The target is a DUF4252 domain-containing protein from Candidatus Marinimicrobia.

Target sequence: MKNKRLINLSILLLVLLFSNATQANEFAFFNNVQKVFRTQGLHVSYDHMKFVQEGEKRHFMLTLESRRTDIDRVMLVGFYASGIAIQRTNENVDGVNISLTISRKDDERILISAKTKDILSLLNKKISTNQFVSSKVSWY

Starting minibinder sequence: SERLARLIEELARELEEAESLDDMYVRLVKVFRKIKPEYADDDSEEGRARFEYLFARVKRGLRELEEAEQ

Here is the predicted structure of the unmutated complex.
């Protein structure tokens, strides 16, 4: 059993290392997200980023950690970084979902989402930050 | 294909001996240098970021395999 898993892992590694096109596009997107986080003194691991297809819609998923007093800033950096990555890579992303884990409250998690069109409106200053947070973000 | 098979056997042997994800990382890097030396030797910011991304994808794959076995 252990040998089969290790052989499957070896094959997976080789496929990932030699598969360039899809991974290059995903890397470019994730790298742009991470660069924006770094400008804000924050870091997000590539492990905490993925694309999810839900029927005809494709979402970018972020998992982030935040103190309760910092939720709005961390959320806004997450949506801003996603919006910039969408613009720079031309990836087809219909919305962004953020899972926030609250520091010191290990079981507390906040799920939030916004549509790409609203994120881009925020970046282009067509709506204010207050309008975006109050009327365009869905909380779960 | 014979070179590929030998690399797969070496990787399987290295990972069989690993006792943690951190240890798996060290062993993966060791074999990775034989497969893609141009990535492993690229110490630019872009090169390090690409290597970190590739390793994150492998680590995710490991977690998914472990979850499927449970």
């Amino acid at each position: 059993m252990k040998n089969k898993r290790l052989i499957n892992l070896s094959i997976l590694l080789l496929v990932l290392l030699f598969s360039n096109a899809t991974q290059a596009n995903e890397f470019a997107f994730f790298n742009n997200v991470q660069k924006v986080f770094r400008t804000q003194g924050l870091h997000v691991s590539y492990d905490h980023m993925k694309f999810v297809q839900e029927g005809e819609k494709r979402h970018f998923m972020l998992t982030l950690e935040s103190r309760r007093t910092d939720i709005d800033r961390v959320m806004l950096v997450g949506f801003y970084a996603s919006g910039i990555a969408i613009q720079r890579t031309n990836e087809n992303v219909d919305g962004v979902n953020i899972s926030l884990t609250i520091s010191r409250k290990d079981d507390e998690r906040i799920l939030i989402s916004a549509k790409t069109k609203d994120i881009l409106s925020l970046l282009n200053k067509k709506i204010s930050t207050n309008q975006f947070v109050s009327s365009k973000v869905s909380w779960y | 294909s014979e070179r590929l098979a030998r690399l797969i056997e070496e990787l399987a042997r290295e990972l069989e001996e690993a006792e943690s994800l951190d240890d798996m990382y060290v062993r993966l890097v060791k074999v990775f240098r034989k497969i893609k030396p141009e990535y492993a030797d690229d110490d630019s910011e872009e090169g390090r970021a690409r290597f970190e991304y590739l390793f994150a994808r492998v680590k995710r794959g490991l977690r998914e395999l472990e979850e499927a076995e449970q």

All structures and binding effects described here are predicted by computation, and none has been measured in the laboratory.

The first trial is E67A, in the binder's third helix, where Glu67 has no lasting contact with the target. The change is predicted to be tolerated, with no real gain or loss. Ala67 makes no lasting contact either, so the glutamate's charge probably contributes little to the interface. The starting design remains the baseline.

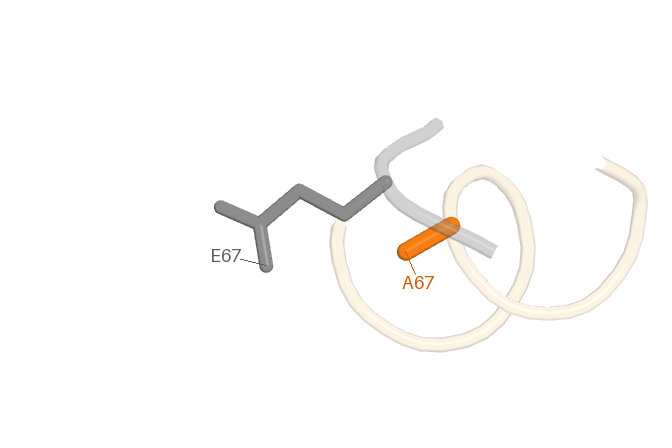
E67A, with the old side chain in gray and the new one in orange; target residues, blue in these close-ups, are too distant to appear here. In every panel, a dashed line is a polar contact in that particular model; a bond that most other predictions lack is treated as absent in the text.

Trial 2 is L54F, also in the third helix. The binder's Leu54 only grazes the target's Leu17 and Gln23. By the model, the variant is about as likely to bind as the baseline, which stays. Phe54 finds no steady partner, so the larger ring seems to add nothing in this arrangement.

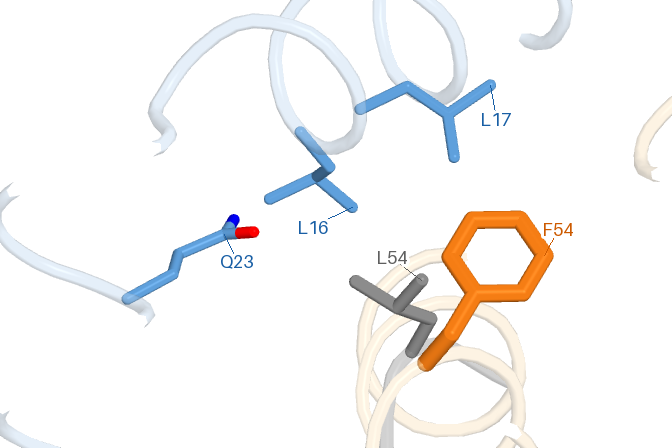
L54F beside the target's Leu16, Leu17 and Gln23.

Trial 3, L54Y, replaces the same lightly engaged leucine with tyrosine. Affinity is expected to stay about the same. Tyr54 rests against the target's Phe18, and the binder's Leu65 picks up the target's Leu6, but these added contacts bring no clear benefit. Leu54 is kept.

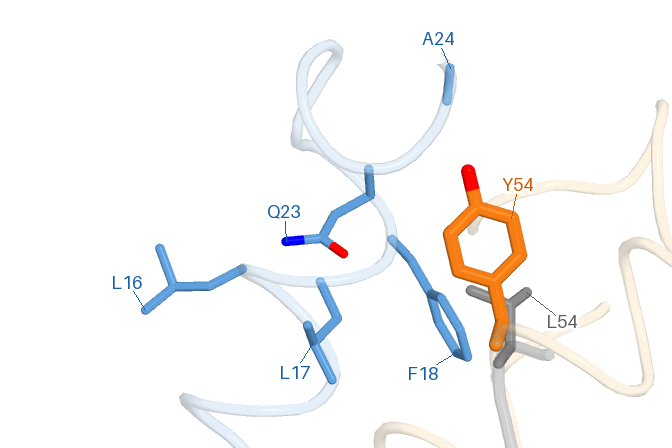
L54Y with the target's Leu16, Leu17, Phe18, Gln23 and Ala24.

Trial 4 makes E16L in the binder's first helix, where Glu16 lies against the target's Leu6. This is predicted to be highly advantageous, and it becomes the baseline. The binder settles into a different position, with its Leu16 against the target's Arg5, Leu6 and Leu9. Along the same helix, binder residues Leu4, Ile8 and Glu9 gain contacts with the target's Phe18, Ser10 and Leu6, respectively. The likely reason is that leucine can cover this greasy surface without the cost of stripping water from a carboxylate, letting the whole helix sit more snugly.

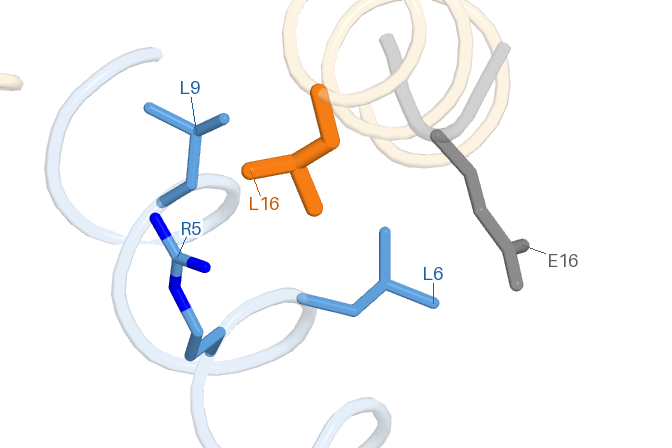
E16L near the target's Arg5, Leu6 and Leu9, with the earlier binder superimposed on the new position.

In trial 5, A56R alters a third-helix alanine that nestles against Tyr46 and Asp47 in a target loop. The variant is far less likely to bind, by the model, and is dropped. It cannot be placed on the target with confidence, so there are no new contacts to interpret. Arginine might seem a natural partner for Asp47, but a spot that fits a methyl group may have no room for so long a side chain.

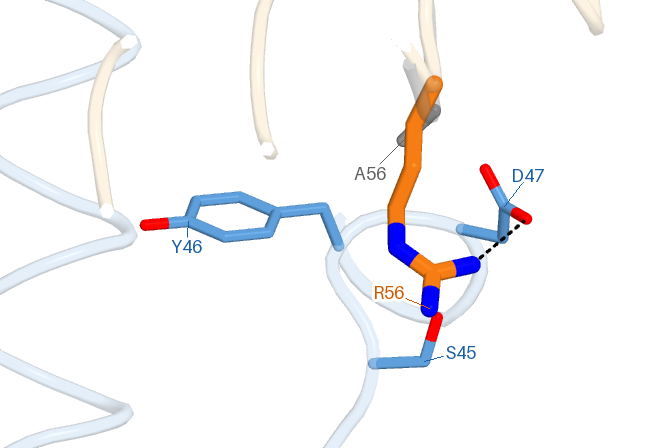
A56R next to the target's Ser45, Tyr46 and Asp47.

Trial 6 is R60F, one turn further along. The binder's Arg60 donates a hydrogen bond to the backbone of Met49, in a target strand. The change is expected to reduce affinity sharply, and Arg60 stays. No reliable binding arrangement emerges. Phenylalanine has no side-chain donor, so it plausibly leaves that backbone group without a partner.

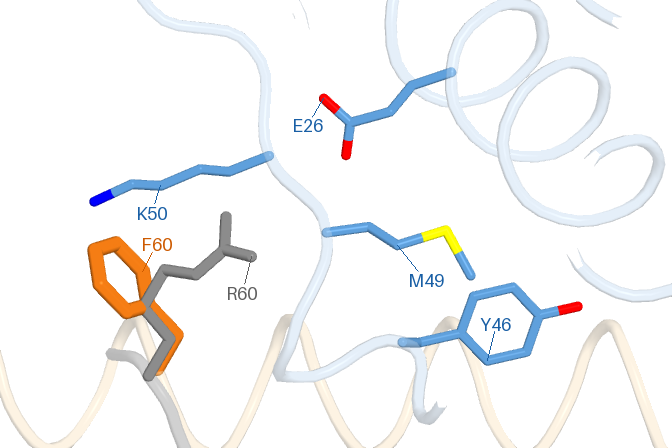
R60F among the target's Glu26, Tyr46, Met49 and Lys50.

Trial 7, L16D, returns to the binder leucine that covers the target's Arg5, Leu6 and Leu9. It is predicted to be severely damaging and is not kept. The binder moves, Asp16 merely brushes the target's Met1 and Ile7, and the binder's Ile8, Glu9 and Leu11 lose their contacts with Ser10, Leu6 and Leu13, respectively. Both acidic residues seen at this position fare much worse than leucine, which suggests that the hydrophobic patch matters more than any attraction to the target's Arg5.

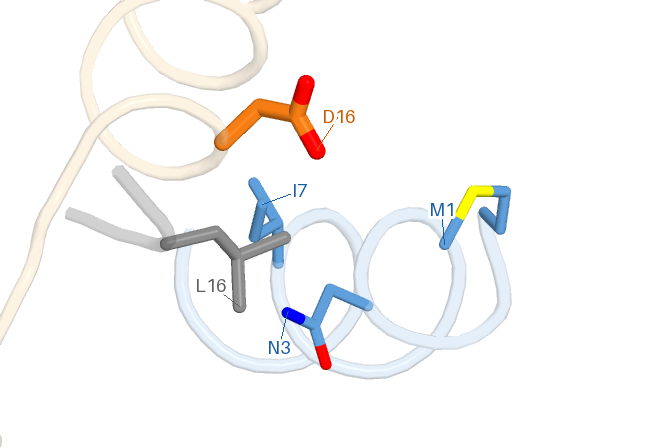
L16D with the target's Met1, Asn3 and Ile7, the earlier binder overlaid on the new position.

Trial 8 tries R60W, again replacing the arginine that bonds to the target's Met49 backbone. By the model, this variant is much less likely to bind, so the baseline holds. As with phenylalanine, the complex has no dependable geometry. Tryptophan does carry a donor, but it is fixed in a bulky ring. Both results point to a need for arginine's flexible reach, its charge, or both.

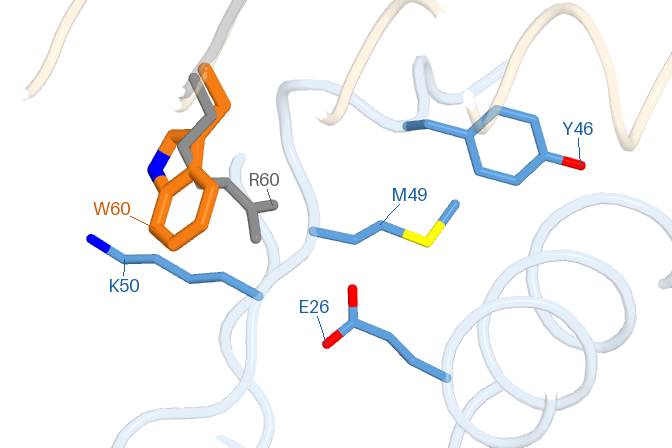
R60W among the target's Glu26, Tyr46, Met49 and Lys50.

Trial 9 is I8N, in the first helix, where the binder's Ile8 sits against the target's Ser10 and Leu14. A large reduction in affinity is expected, and Ile8 is retained. The binder shifts and Asn8 meets the target's Ile11 instead, while binder residues Leu4, Glu9 and Leu11 come away from Phe18, Leu6 and Leu13, respectively. A short polar amide is probably a poor substitute for isoleucine against this largely nonpolar helix.

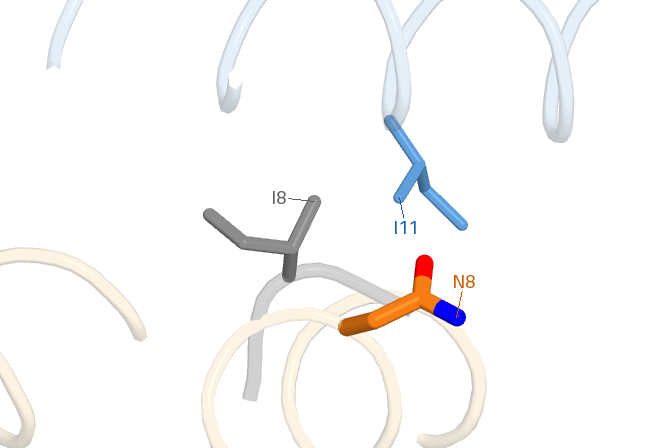
I8N beside the target's Ile11, with the earlier binder superimposed on the new position.

Trial 10 introduces A49P in the third helix, at an alanine that touches the target's Phe27. The change is predicted to be very damaging and is discarded. Pro49 still touches Phe27, but the binder is displaced. Its Ile8 and Leu11 find new partners, while its Leu4, Glu9 and Ala12 lose the target's Phe18, Leu6 and Leu9, respectively. Proline lacks the backbone hydrogen that helical bonding needs, so a local distortion may be spreading across the interface.

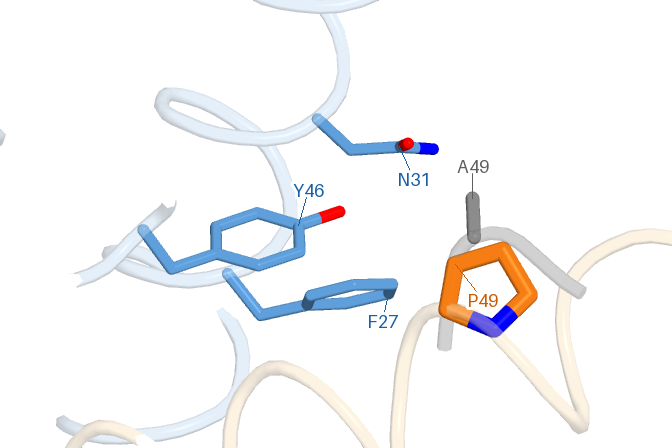
A49P near the target's Phe27, Asn31 and Tyr46.

Trial 11, E19D, shortens an acidic side chain in a binder loop that makes no regular contact with the target. It is predicted to be tolerated, leaving the baseline as it is. Asp19 also stays clear of the target, and although the binder's Ile35 gains a contact with the target's Leu17, the overall effect is negligible. That fits a conservative swap outside the interface.

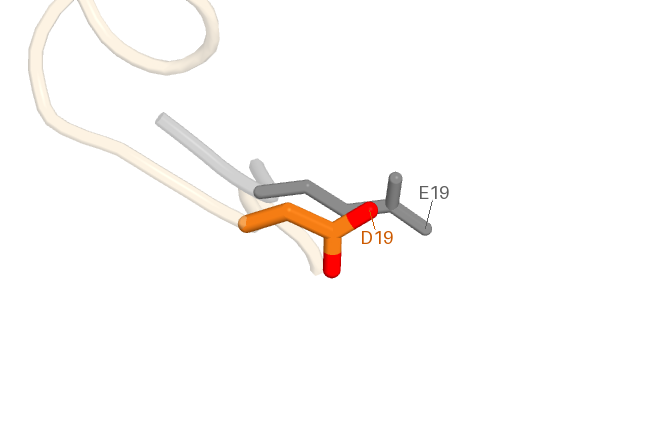
E19D, with no target residue near enough to be shown.

Trial 12 is V58F. In the third helix, the binder's Val58 only just reaches the target's Leu13 and Leu16. The change is expected to enhance affinity and joins E16L in the baseline. Phe58 lies against the target's Leu9, Leu12, Leu13 and Leu16, apparently filling a hydrophobic space that valine was too short to occupy. Nearby contacts rearrange: the target's Leu13 trades the binder's Leu11 for Ile8, and the target's Leu16 trades the binder's Arg57 for Leu28 and Phe32. The binder's Leu54 also leaves the target's Leu17.

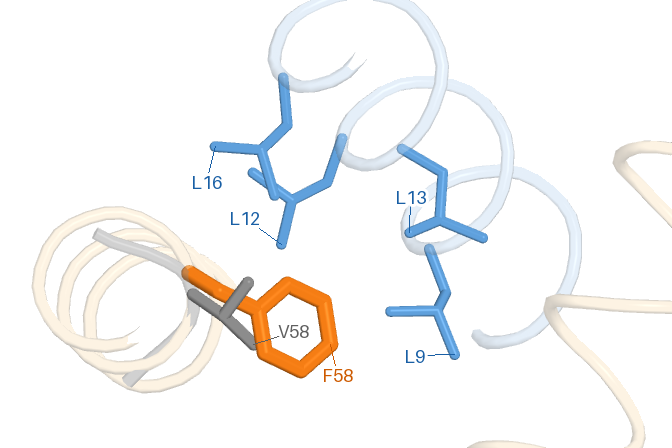
V58F with the target's Leu9, Leu12, Leu13 and Leu16.

Trial 13 makes L62M a turn away, where the binder's Leu62 leans on the target's Leu12. The variant is far less likely to bind, by the model, and is set aside. The binder changes position and Met62 lands on the target's Ser10. New contacts form around the target's Leu17 and Phe18, but the binder's Ile8 loses Ser10, Leu13 and Leu14. Since methionine is also hydrophobic, leucine's compact, branched shape may be what holds the helices in register.

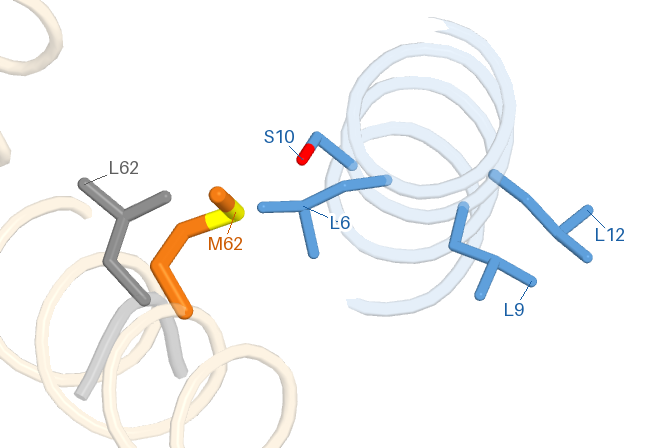
L62M near the target's Leu6, Leu9, Ser10 and Leu12.

Trial 14 is I8M, at the binder isoleucine that now contacts the target's Ser10, Leu13 and Leu14. It is expected to reduce affinity, so Ile8 remains. Met8 touches the target's Ile11 instead, as asparagine did, and the binder's Leu16 loses the target's Leu6. The setback is milder than with asparagine, although the baselines differ. Together, these results suggest that nonpolar character helps here and that isoleucine's shape matters as well.

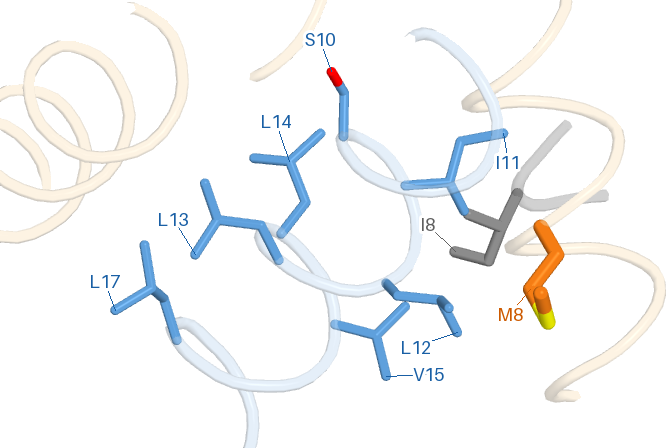
I8M alongside the target's Ser10 to Val15 and Leu17.

Trial 15 revisits L54F on the current baseline, in which the binder's Leu54 rests on the target's Leu16. This time the change is predicted to be strongly damaging, and it is not adopted. Phe54 reaches the target's Leu17 and Gln23, while the binder's Leu28 and Phe32 lose the target's Leu16, and its Arg57 loses Gln23. Aromatic rings were tolerated here when Leu54 was barely engaged. With Phe58 now one turn away, another ring may crowd the cluster around the target's Leu16. A result on one baseline need not carry over to another.

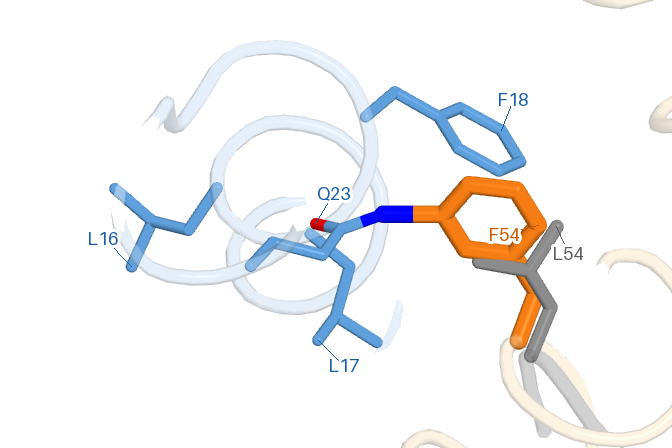
L54F with the target's Leu16, Leu17, Phe18 and Gln23.

In trial 16, L11V shortens a first-helix leucine that only skims the target's Leu13. Affinity is expected to fall steeply, and the baseline is unchanged. Val11 actually makes firmer contact, with the target's Ser10 and Leu13, and the binder's Leu15, Leu28 and Ile35 gain contacts too. However, its Ile8 loses Ser10 and Leu13, and its Glu9 loses Leu6. These exchanges do not readily explain so large a drop. Valine suits helices less well than leucine and may disturb the binder's own packing.

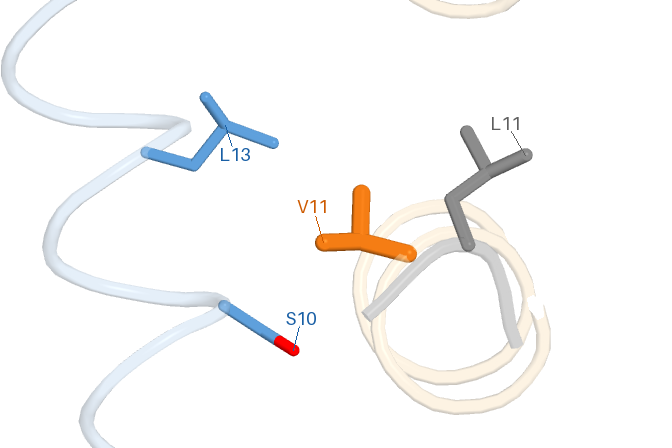
L11V beside the target's Ser10 and Leu13.

Trial 17 is I35F, in the second helix, where the binder's Ile35 contacts the target's Leu17. The model makes this variant much less likely to bind, and Ile35 is kept. Phe35 has no stable target contact, and the binder slides to a new position. Its Leu11 and Leu15 meet the target's Ile11 and its Phe32 meets Phe18, while its Ile8 loses Ser10, Leu13 and Leu14. The ring probably cannot fit where isoleucine sat.

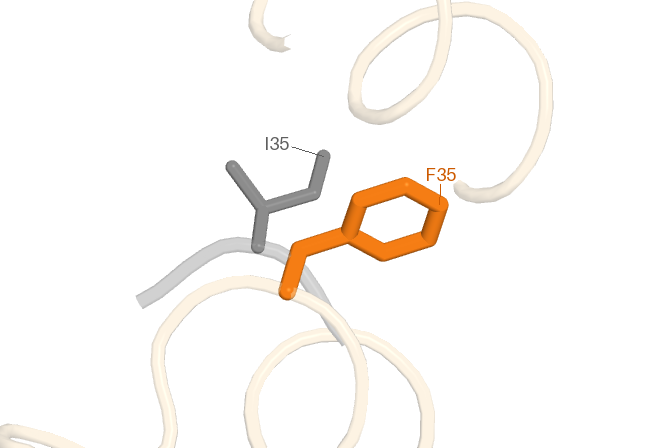
I35F, with the earlier binder overlaid on the new position and no target residue close enough to draw.

Trial 18, A49S, adds a hydroxyl to the binder alanine facing the target's Phe27. It is predicted to be highly damaging and is not carried forward. Ser49 keeps the Phe27 contact and forms a hydrogen bond to the target's Asn31. Yet the binder shifts, and despite some new contacts elsewhere, its Ile8 again loses Ser10, Leu13 and Leu14. Serine and proline both favor a helix less than alanine does, which may be why each unsettles the interface. A new hydrogen bond does not by itself make a better design.

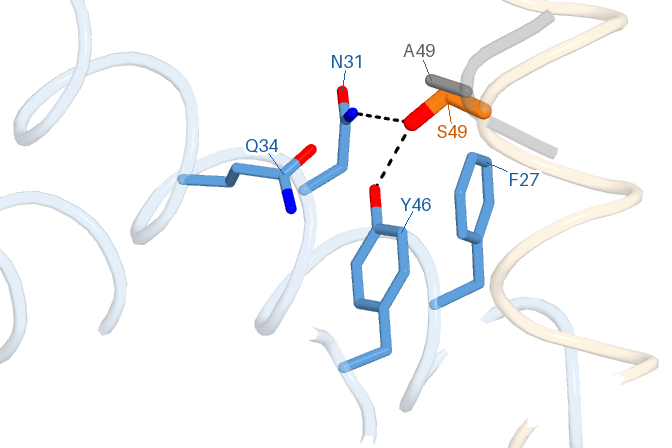
A49S near the target's Phe27, Asn31, Gln34 and Tyr46.

Trial 19 is V29K, at a second-helix valine with no persistent target contact. The change is predicted to be advantageous and enters the baseline. Lys29 makes no persistent contact either, and the only difference at the interface is that the binder's Arg57 no longer lies against the target's Gln23. The contacts do not explain the gain, though lysine may suit the binder's own helix better than valine.

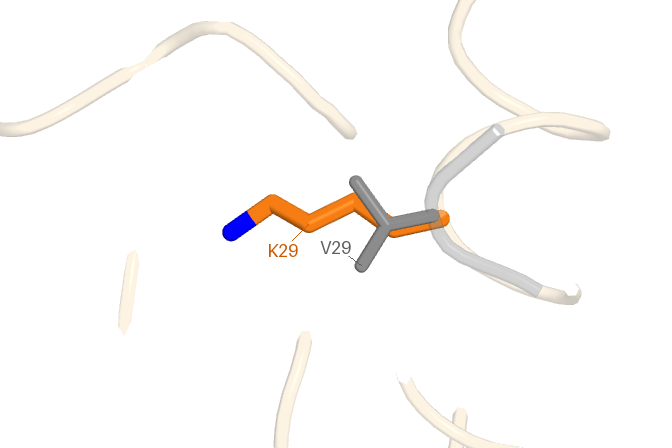
V29K, with no target residue within drawing range.

The best design overall carries E16L/V29K/V58F. By the model, it is far more likely to bind than the starting design, and its interface is predicted with confidence.

Final sequence: SERLARLIEELARELLEAESLDDMYVRLKKVFRKIKPEYADDDSEEGRARFEYLFARFKRGLRELEEAEQ

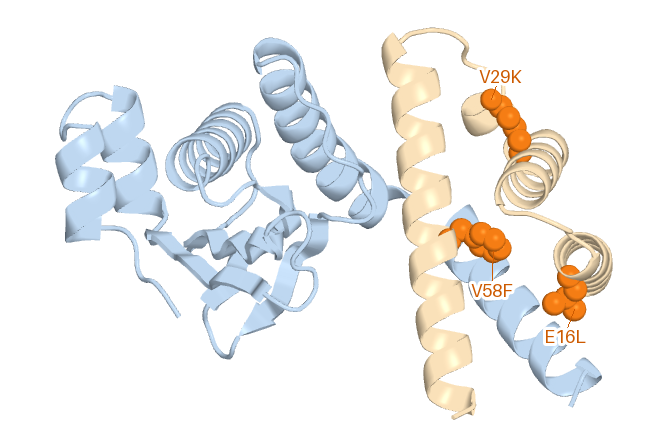
The whole final complex, with the target in pale blue, the binder in pale orange and the side chains that differ from the start as orange spheres.

The predictions favor a binder that covers the target's leucine-rich helical stretch, from Arg5 to Phe18, with well-fitted hydrophobic side chains. On the binder, that means leucine at position 16 against the target's Leu6 and Leu9, and phenylalanine at 58 against the target's Leu9, Leu12, Leu13 and Leu16. Branched aliphatic residues complete the fit: the binder's Ile8 on Ser10, Leu13 and Leu14, its Ile35 on Leu17, its Leu62 on Leu12, and its Leu11 and Leu54 alongside.

On the rest of the site, the predictions favor small alanines at binder position 49, facing the target's Phe27, and at 56, facing Tyr46 and Asp47, with arginine at 60 to reach the Met49 backbone. The binder's Tyr53 lies among the target's Gln23, Glu26, Phe27, Phe30 and Tyr46, and its Glu45, Arg57 and Lys59 form salt bridges with Arg38, Glu26 and Asp47, respectively, although no trial tests these residues. Away from the interface, lysine is preferred to valine at binder position 29, and positions 19 and 67 accept the changes tried.

The predictions disfavor acidic residues at binder position 16, asparagine at 8, proline or serine at 49, arginine at 56, and aromatic rings at 35, at 60 and, in the design with Phe58, at 54. Even methionine at 8 or 62, or valine at 11, is expected to reduce affinity, so hydrophobic side chains appear to need the right shape as well as the right chemistry.